Designing a minibinder against ADP-ribose pyrophosphatase

The target was an ADP-ribose pyrophosphatase from Pseudomonadota, possibly a single domain of the full protein.

Target sequence: MTTERFPDRPIAATIAVVIRAGRVLLVRRANPPDAGRWGFPGGKIERGETLHQAALRELKEETGVNATALRTFTAVDAFDYAGDGRLRRQFVLIAVLCRWLGGEPVAGDDALEARWIDLETLAGANLALSMDVAGVAAQAAEILAEAQS

The starting design, a helical minibinder of 73 residues: SMKKEKLKEIKKAVKEVGEQLKNGEITSEEAYKALVKLADEFNALKGEEVKEERKAVKKAFAAVFDETEEAAQ

The predicted pose of the binder on its target:
Amino acid sequence: MTTERFPDRPIAATIAVVIRAGRVLLVRRANPPDAGRWGFPGGKIERGETLHQAALRELKEETGVNATALRTFTAVDAFDYAGDGRLRRQFVLIAVLCRWLGGEPVAGDDALEARWIDLETLAGANLALSMDVAGVAAQAAEILAEAQS
Amino acid sequence: SMKKEKLKEIKKAVKEVGEQLKNGEITSEEAYKALVKLADEFNALKGEEVKEERKAVKKAFAAVFDETEEAAQ
């Protein structure tokens, strides 16, 4: 019988969305939830960080990529369940659109891989994606296309 | 160390899942579930002292996850 303590409140976290030449930067998760699935670089917001600061810090830590933050554009839920079905952690993932400034992706300690994935591949992909990845990527691409018009 | 030995065992198990998939002994769905269970064990074995061993296991996971996704096509 486990007596693990789970957080009382949802945890605020960011995801960094970087689109470059029709491709989006994703990492294959090493950790639960969604180990083995592709998702955006991201993690918990630390005390004193703005949303942009947290997104850029996690992006650099997980992929080595340098970027600037453009805007926060959506938020998604993420739920992490224990093996017995109890809710272990709940996240609010705040999506930050980022512009690539330099560096090619190299997976950090908490990721299995880091890669540019074609946006077209997400629509019909055999890739194992975390929930909402394709939708968030499409929304980001739409924002960028509108900004160019 | 005990962590290093366990990580070596996990790496072997990950590669075995890949072989079972290639040999048709398990489906891509079965392989995926096995890899996720192994990843849970892997994530319990952290520390700076095993950083290089963890990198080797991560490479094995990445390769076999890629094979699992290809087999699902």

The target's site combined strands, bearing R28, G36, R37, L112 and E113, with loops that included A30 to A35, G108 to A111 and N126 to A128. The binder faced it with its second and third helices. All structures and binding outcomes here came from a predictive model, and none was measured in an experiment. Each mutant was compared with the baseline, the best design up to that point.

1. We begin in the binder's third helix, where F to L at position 65 reduced predicted binding. The phenylalanine had rested against the target's R28, G36 and L112, and with leucine the model could not place the binder reliably. Leucine is also hydrophobic, but probably lacked the broad, flat face to cover that patch.

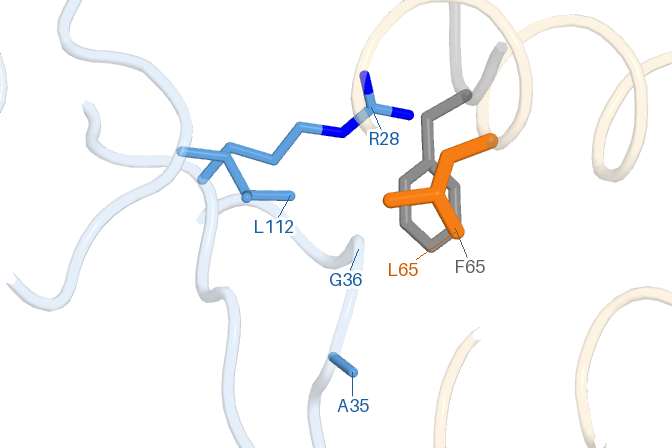
F to L at position 65 near the target's R28, G36 and L112, with the old side chain gray, the new one orange and target residues blue. Throughout, dashed lines are the polar contacts of just the one model drawn; a bond that most other predictions lack is treated as absent in the text.

2. With F to T at position 65, predicted binding was weaker. The ring's contacts with R28, G36 and L112 gave way to an uncertain pose. Threonine is short and partly polar, and presumably left the patch uncovered.

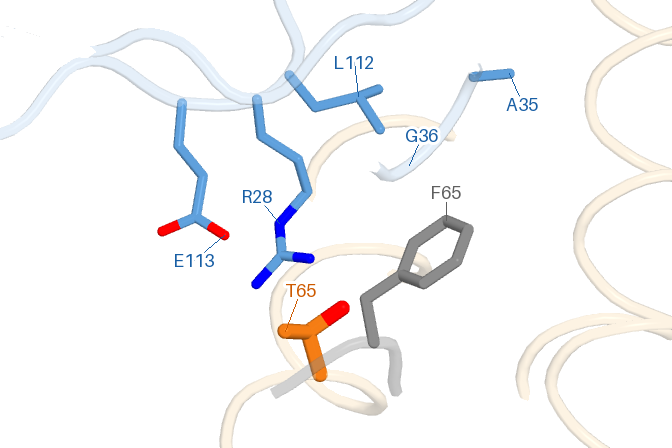
F to T at position 65, laid onto the baseline pose, with the target's R28, G36 and L112.

3. K to S at position 58, also in the third helix, was predicted to destabilize the complex greatly. The lysine had lain along the target's L112 and donated hydrogen bonds to the backbone of G108, D109 and A111. No dependable pose emerged for serine, which was probably too short to reach that loop.

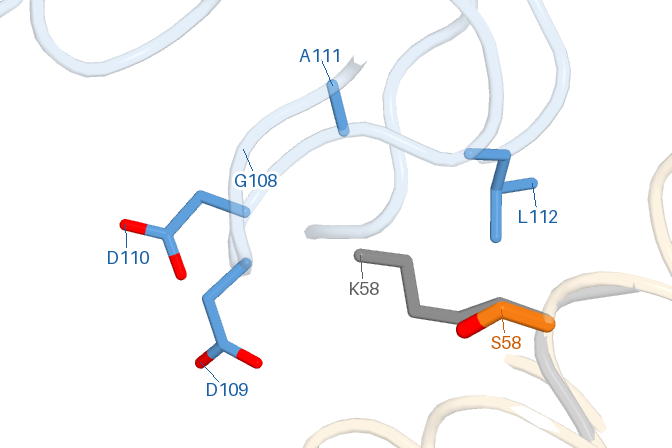
K to S at position 58, laid onto the baseline pose, with the target's G108 to L112.

4. The mutant with K to M at position 58 was predicted to bind worse, and its placement was uncertain. Methionine keeps much of lysine's length and nonpolar surface, but cannot donate hydrogen bonds to backbone carbonyls. Together, the two edits suggested that this position needed both reach and a charged tip.

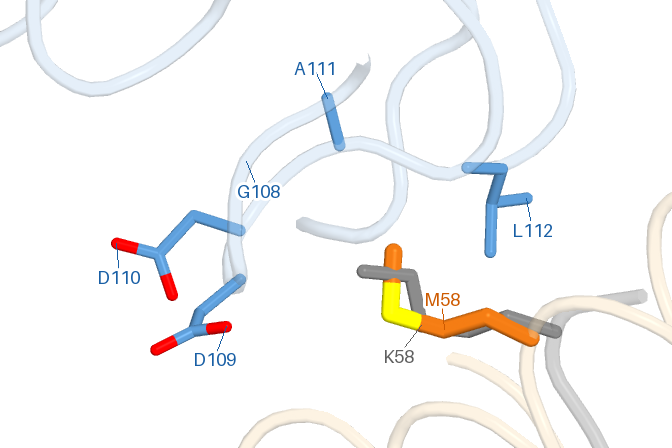
K to M at position 58, beside the target's G108 to L112.

5. One helical turn along, A to K at position 62 left predicted binding essentially unchanged. Like alanine, the lysine leaned against the target's E113, forming no salt bridge despite their opposite charges. Elsewhere, the binder's D40 paired with the target's R88, and the binder's F65 traded contact with R28 for A35. The baseline kept alanine.

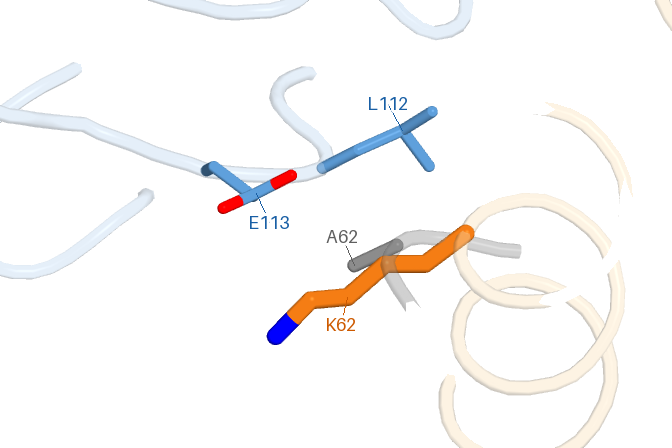
A to K at position 62, with the target's L112 and E113.

6. In the second helix, A to Q at position 39 made the modelled interface deteriorate. Alanine had only grazed the target's A30 and A35, and the glutamine mutant had no trustworthy pose. A polar amide may have been a poor match for those nonpolar neighbours.

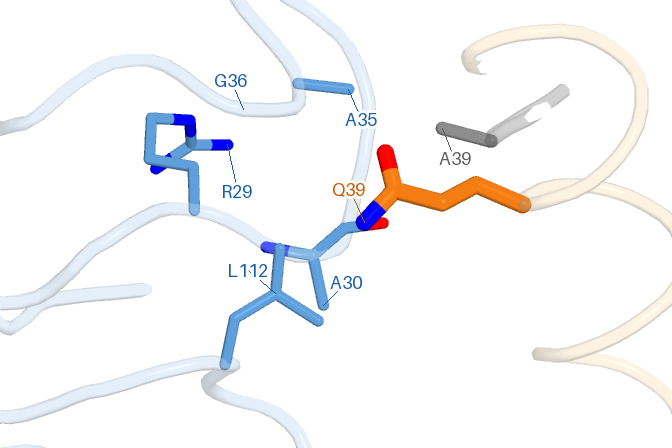
A to Q at position 39, with the target's A30, A35 and L112.

7. Predicted binding improved with R to N at position 54, in the third helix, and this mutant became the baseline. Arginine had just brushed the target's D109, while asparagine made no lasting contact. The binder's Y32 also lost its hold on the target's R37, and the binder's E48 came near the similarly charged D109. These contacts did not explain the gain.

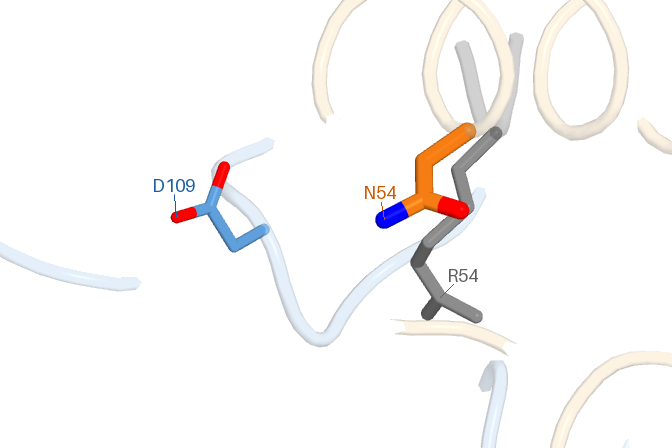
R to N at position 54, with the target's D109.

8. On this baseline, A to S at position 62 sharply reduced predicted binding. Alanine had sat against the target's E113, but the serine mutant could not be positioned with any certainty. Serine favors helices less than alanine does, though the contacts gave no clear reason for so large a loss.

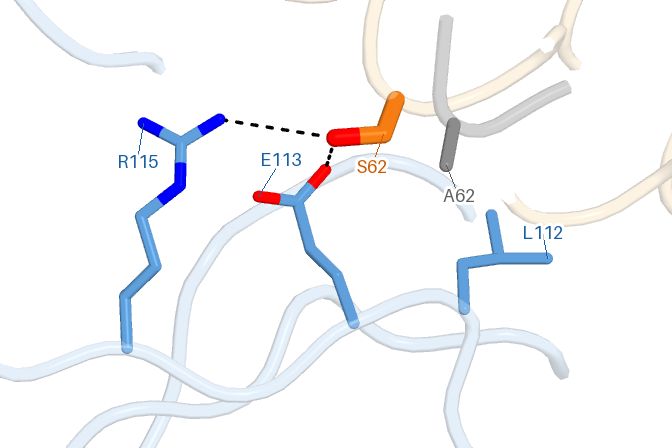
A to S at position 62, with the target's L112, E113 and R115.

9. Y to F at position 32, in the second helix, made predicted binding much weaker. In this baseline the tyrosine touched the target's A128, and without its hydroxyl the pose became unreliable. Since that hydroxyl had no hydrogen bond to the target here, the cause remained unclear.

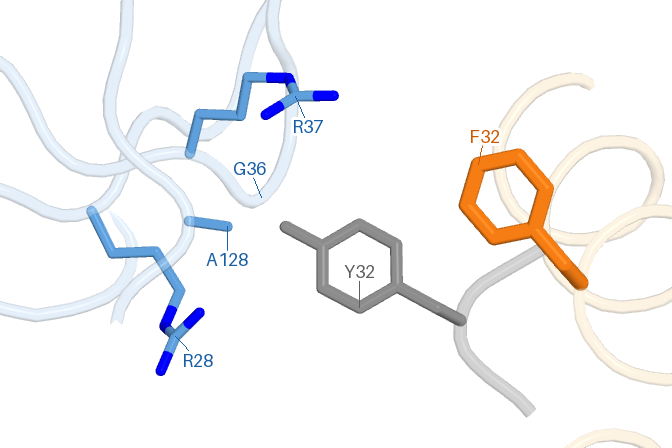
Y to F at position 32, laid onto the baseline pose, with the target's G36, R37 and A128.

10. A to L at position 39 was predicted to stabilize the complex, and was carried forward. Where alanine had merely skimmed the target's A35, leucine nestled against both A35 and L112. It probably filled a hydrophobic gap that alanine was too small for and glutamine too polar for.

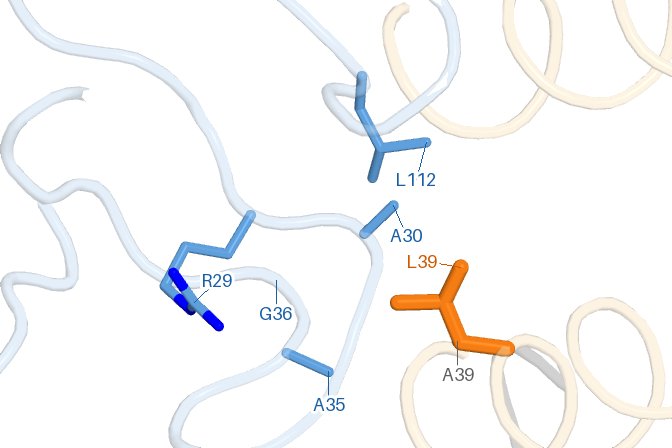
A to L at position 39, with the target's A30, A35 and L112.

11. E to A at position 67, in the third helix, made no real difference to predicted binding. Neither side chain was in sustained contact with the target, so removing the charge probably had little to disturb. The baseline kept glutamate.

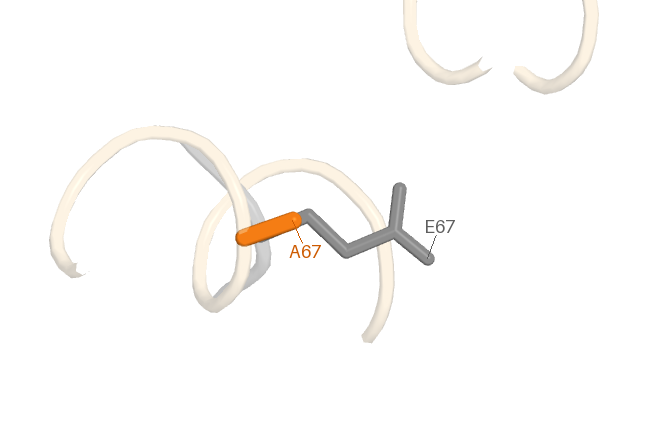
E to A at position 67, with no target residue near enough to draw.

12. The modelled interface improved with A to N at position 62, giving a new baseline. Asparagine kept alanine's contact with the target's E113, added contact with L112, and hydrogen bonded to R28 and the L112 backbone, although the binder's F61 lost touch with L112. An amide can both donate and accept hydrogen bonds, and this one seemed the right length to use them. Serine may have been too short and lysine too long, though both were tried on earlier baselines.

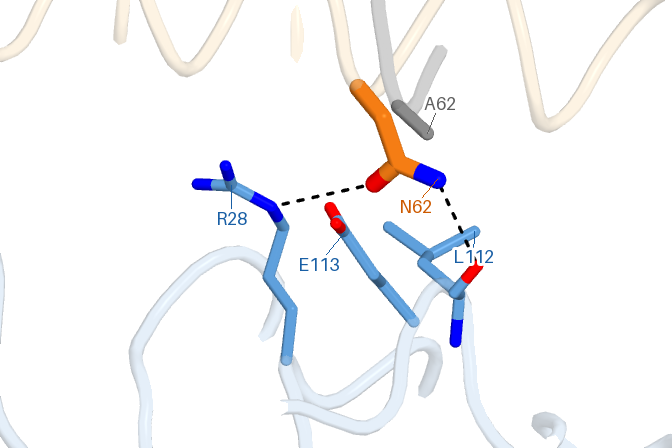
A to N at position 62, with the target's R28, L112 and E113.

13. N to R at position 54 gave stronger predicted binding and was kept, restoring the original residue. Asparagine had made no persistent contact, whereas arginine now formed a salt bridge with the target's D109 and a hydrogen bond to its backbone. Why did the preference reverse? Perhaps the binder's L39 and N62, added in the meantime, had seated it so that arginine could engage an aspartate it once only brushed.

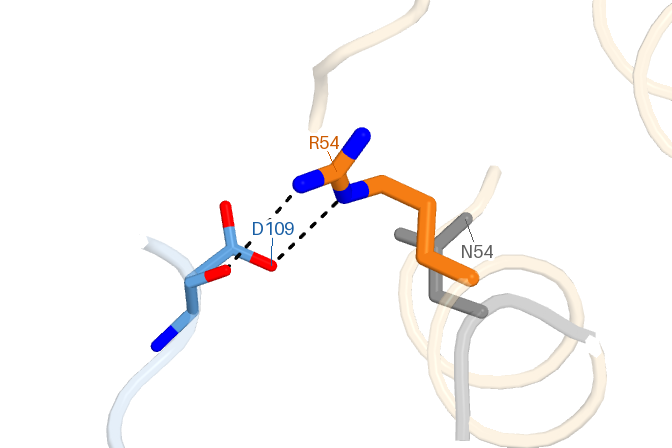
N to R at position 54, with the target's D109.

14. With F to W at position 65, the design was predicted to bind far worse. Tryptophan met the same target residues as phenylalanine: R28, G36 and L112. Nearby, the binder's L39 gained contact with the target's A30, while the binder's V36 lost the target's A35. The larger ring may have nudged the helices out of place, but those shifts hardly accounted for the size of the drop.

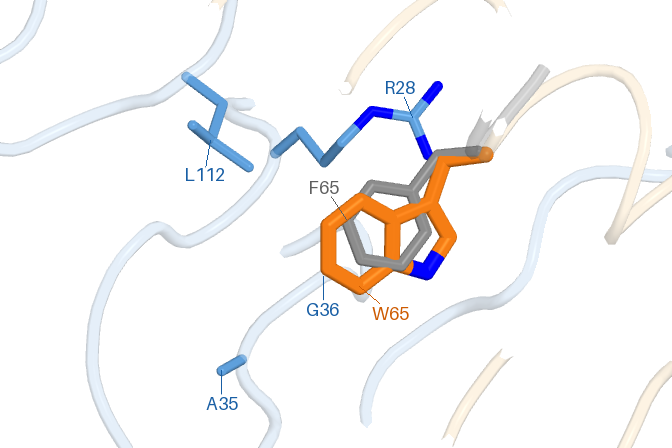
F to W at position 65, with the target's R28, G36 and L112.

15. Predicted binding stayed about level after Y to I at position 32. By now the tyrosine lay against the target's G36 and R37, hydrogen bonding to R37 and the A35 backbone. Isoleucine kept none of this, although the binder's Q73 gained a hydrogen bond to the target's N126. The contacts did not explain why isoleucine was tolerated here when phenylalanine had not been on an earlier baseline. Tyrosine stayed.

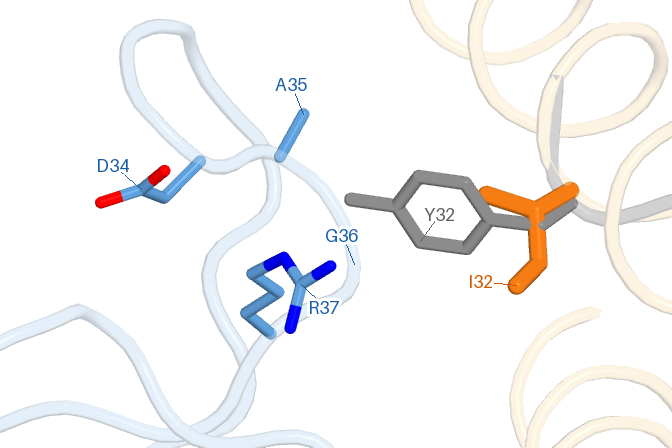
Y to I at position 32, with the target's A35, G36 and R37.

16. L to S at position 39 caused a large deterioration in the modelled interface. Leucine had pressed against the target's A35 and L112, while serine made only glancing contact with A30 and A35. Being small and polar, it probably reopened the hydrophobic gap.

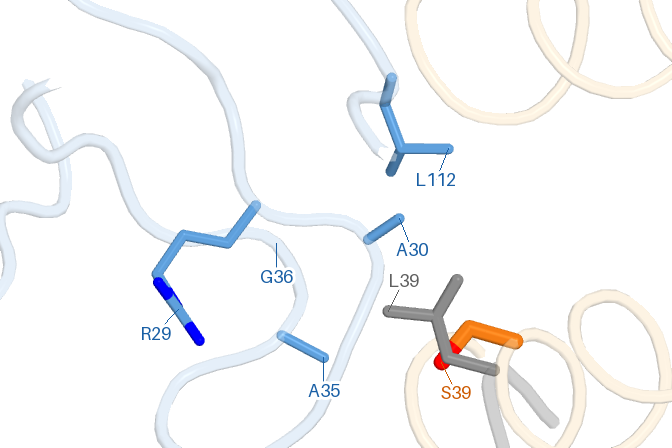
L to S at position 39, with the target's A30, A35 and L112.

The best design overall was mutant 13, which was predicted to bind far better than the start, with a confidently modelled interface. Its only net edits were A to L at position 39 and A to N at position 62.

Final sequence: SMKKEKLKEIKKAVKEVGEQLKNGEITSEEAYKALVKLLDEFNALKGEEVKEERKAVKKAFNAVFDETEEAAQ

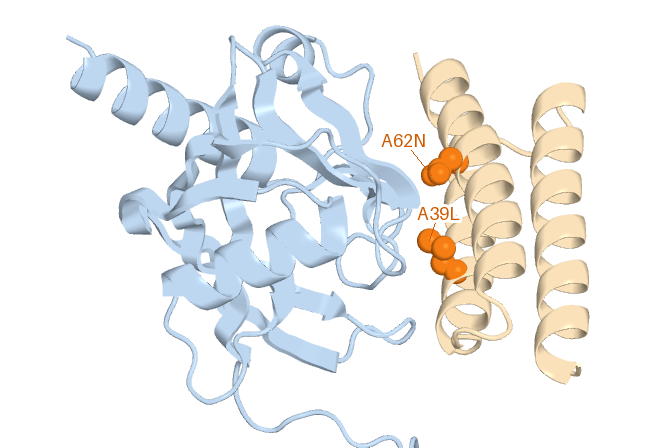
The whole final complex, with the target pale blue, the binder pale orange and side chains that differ from the start as orange spheres.

So what did this target want? The predictions favored a binder gathered around the target's L112: hydrophobic leucine at binder position 39, lysine at 58 to reach the loop backbone, asparagine at 62 to link R28 with the L112 backbone, and a phenylalanine-sized ring at 65. Arginine at 54 was favored once L39 and N62 were present and it paired with the target's D109.

Around that core, the binder's D66 and E69 formed salt bridges with the target's R28, its K46 paired with D110, and its N43 hydrogen bonded to A30 and N31, though none of these was tested by an edit. Position 67 tolerated alanine, and the evidence for tyrosine at 32 was mixed. The predictions argued against polar residues at 39, short or uncharged replacements at 58, serine at 62, phenylalanine at 32, and either shrinking or enlarging the ring at 65.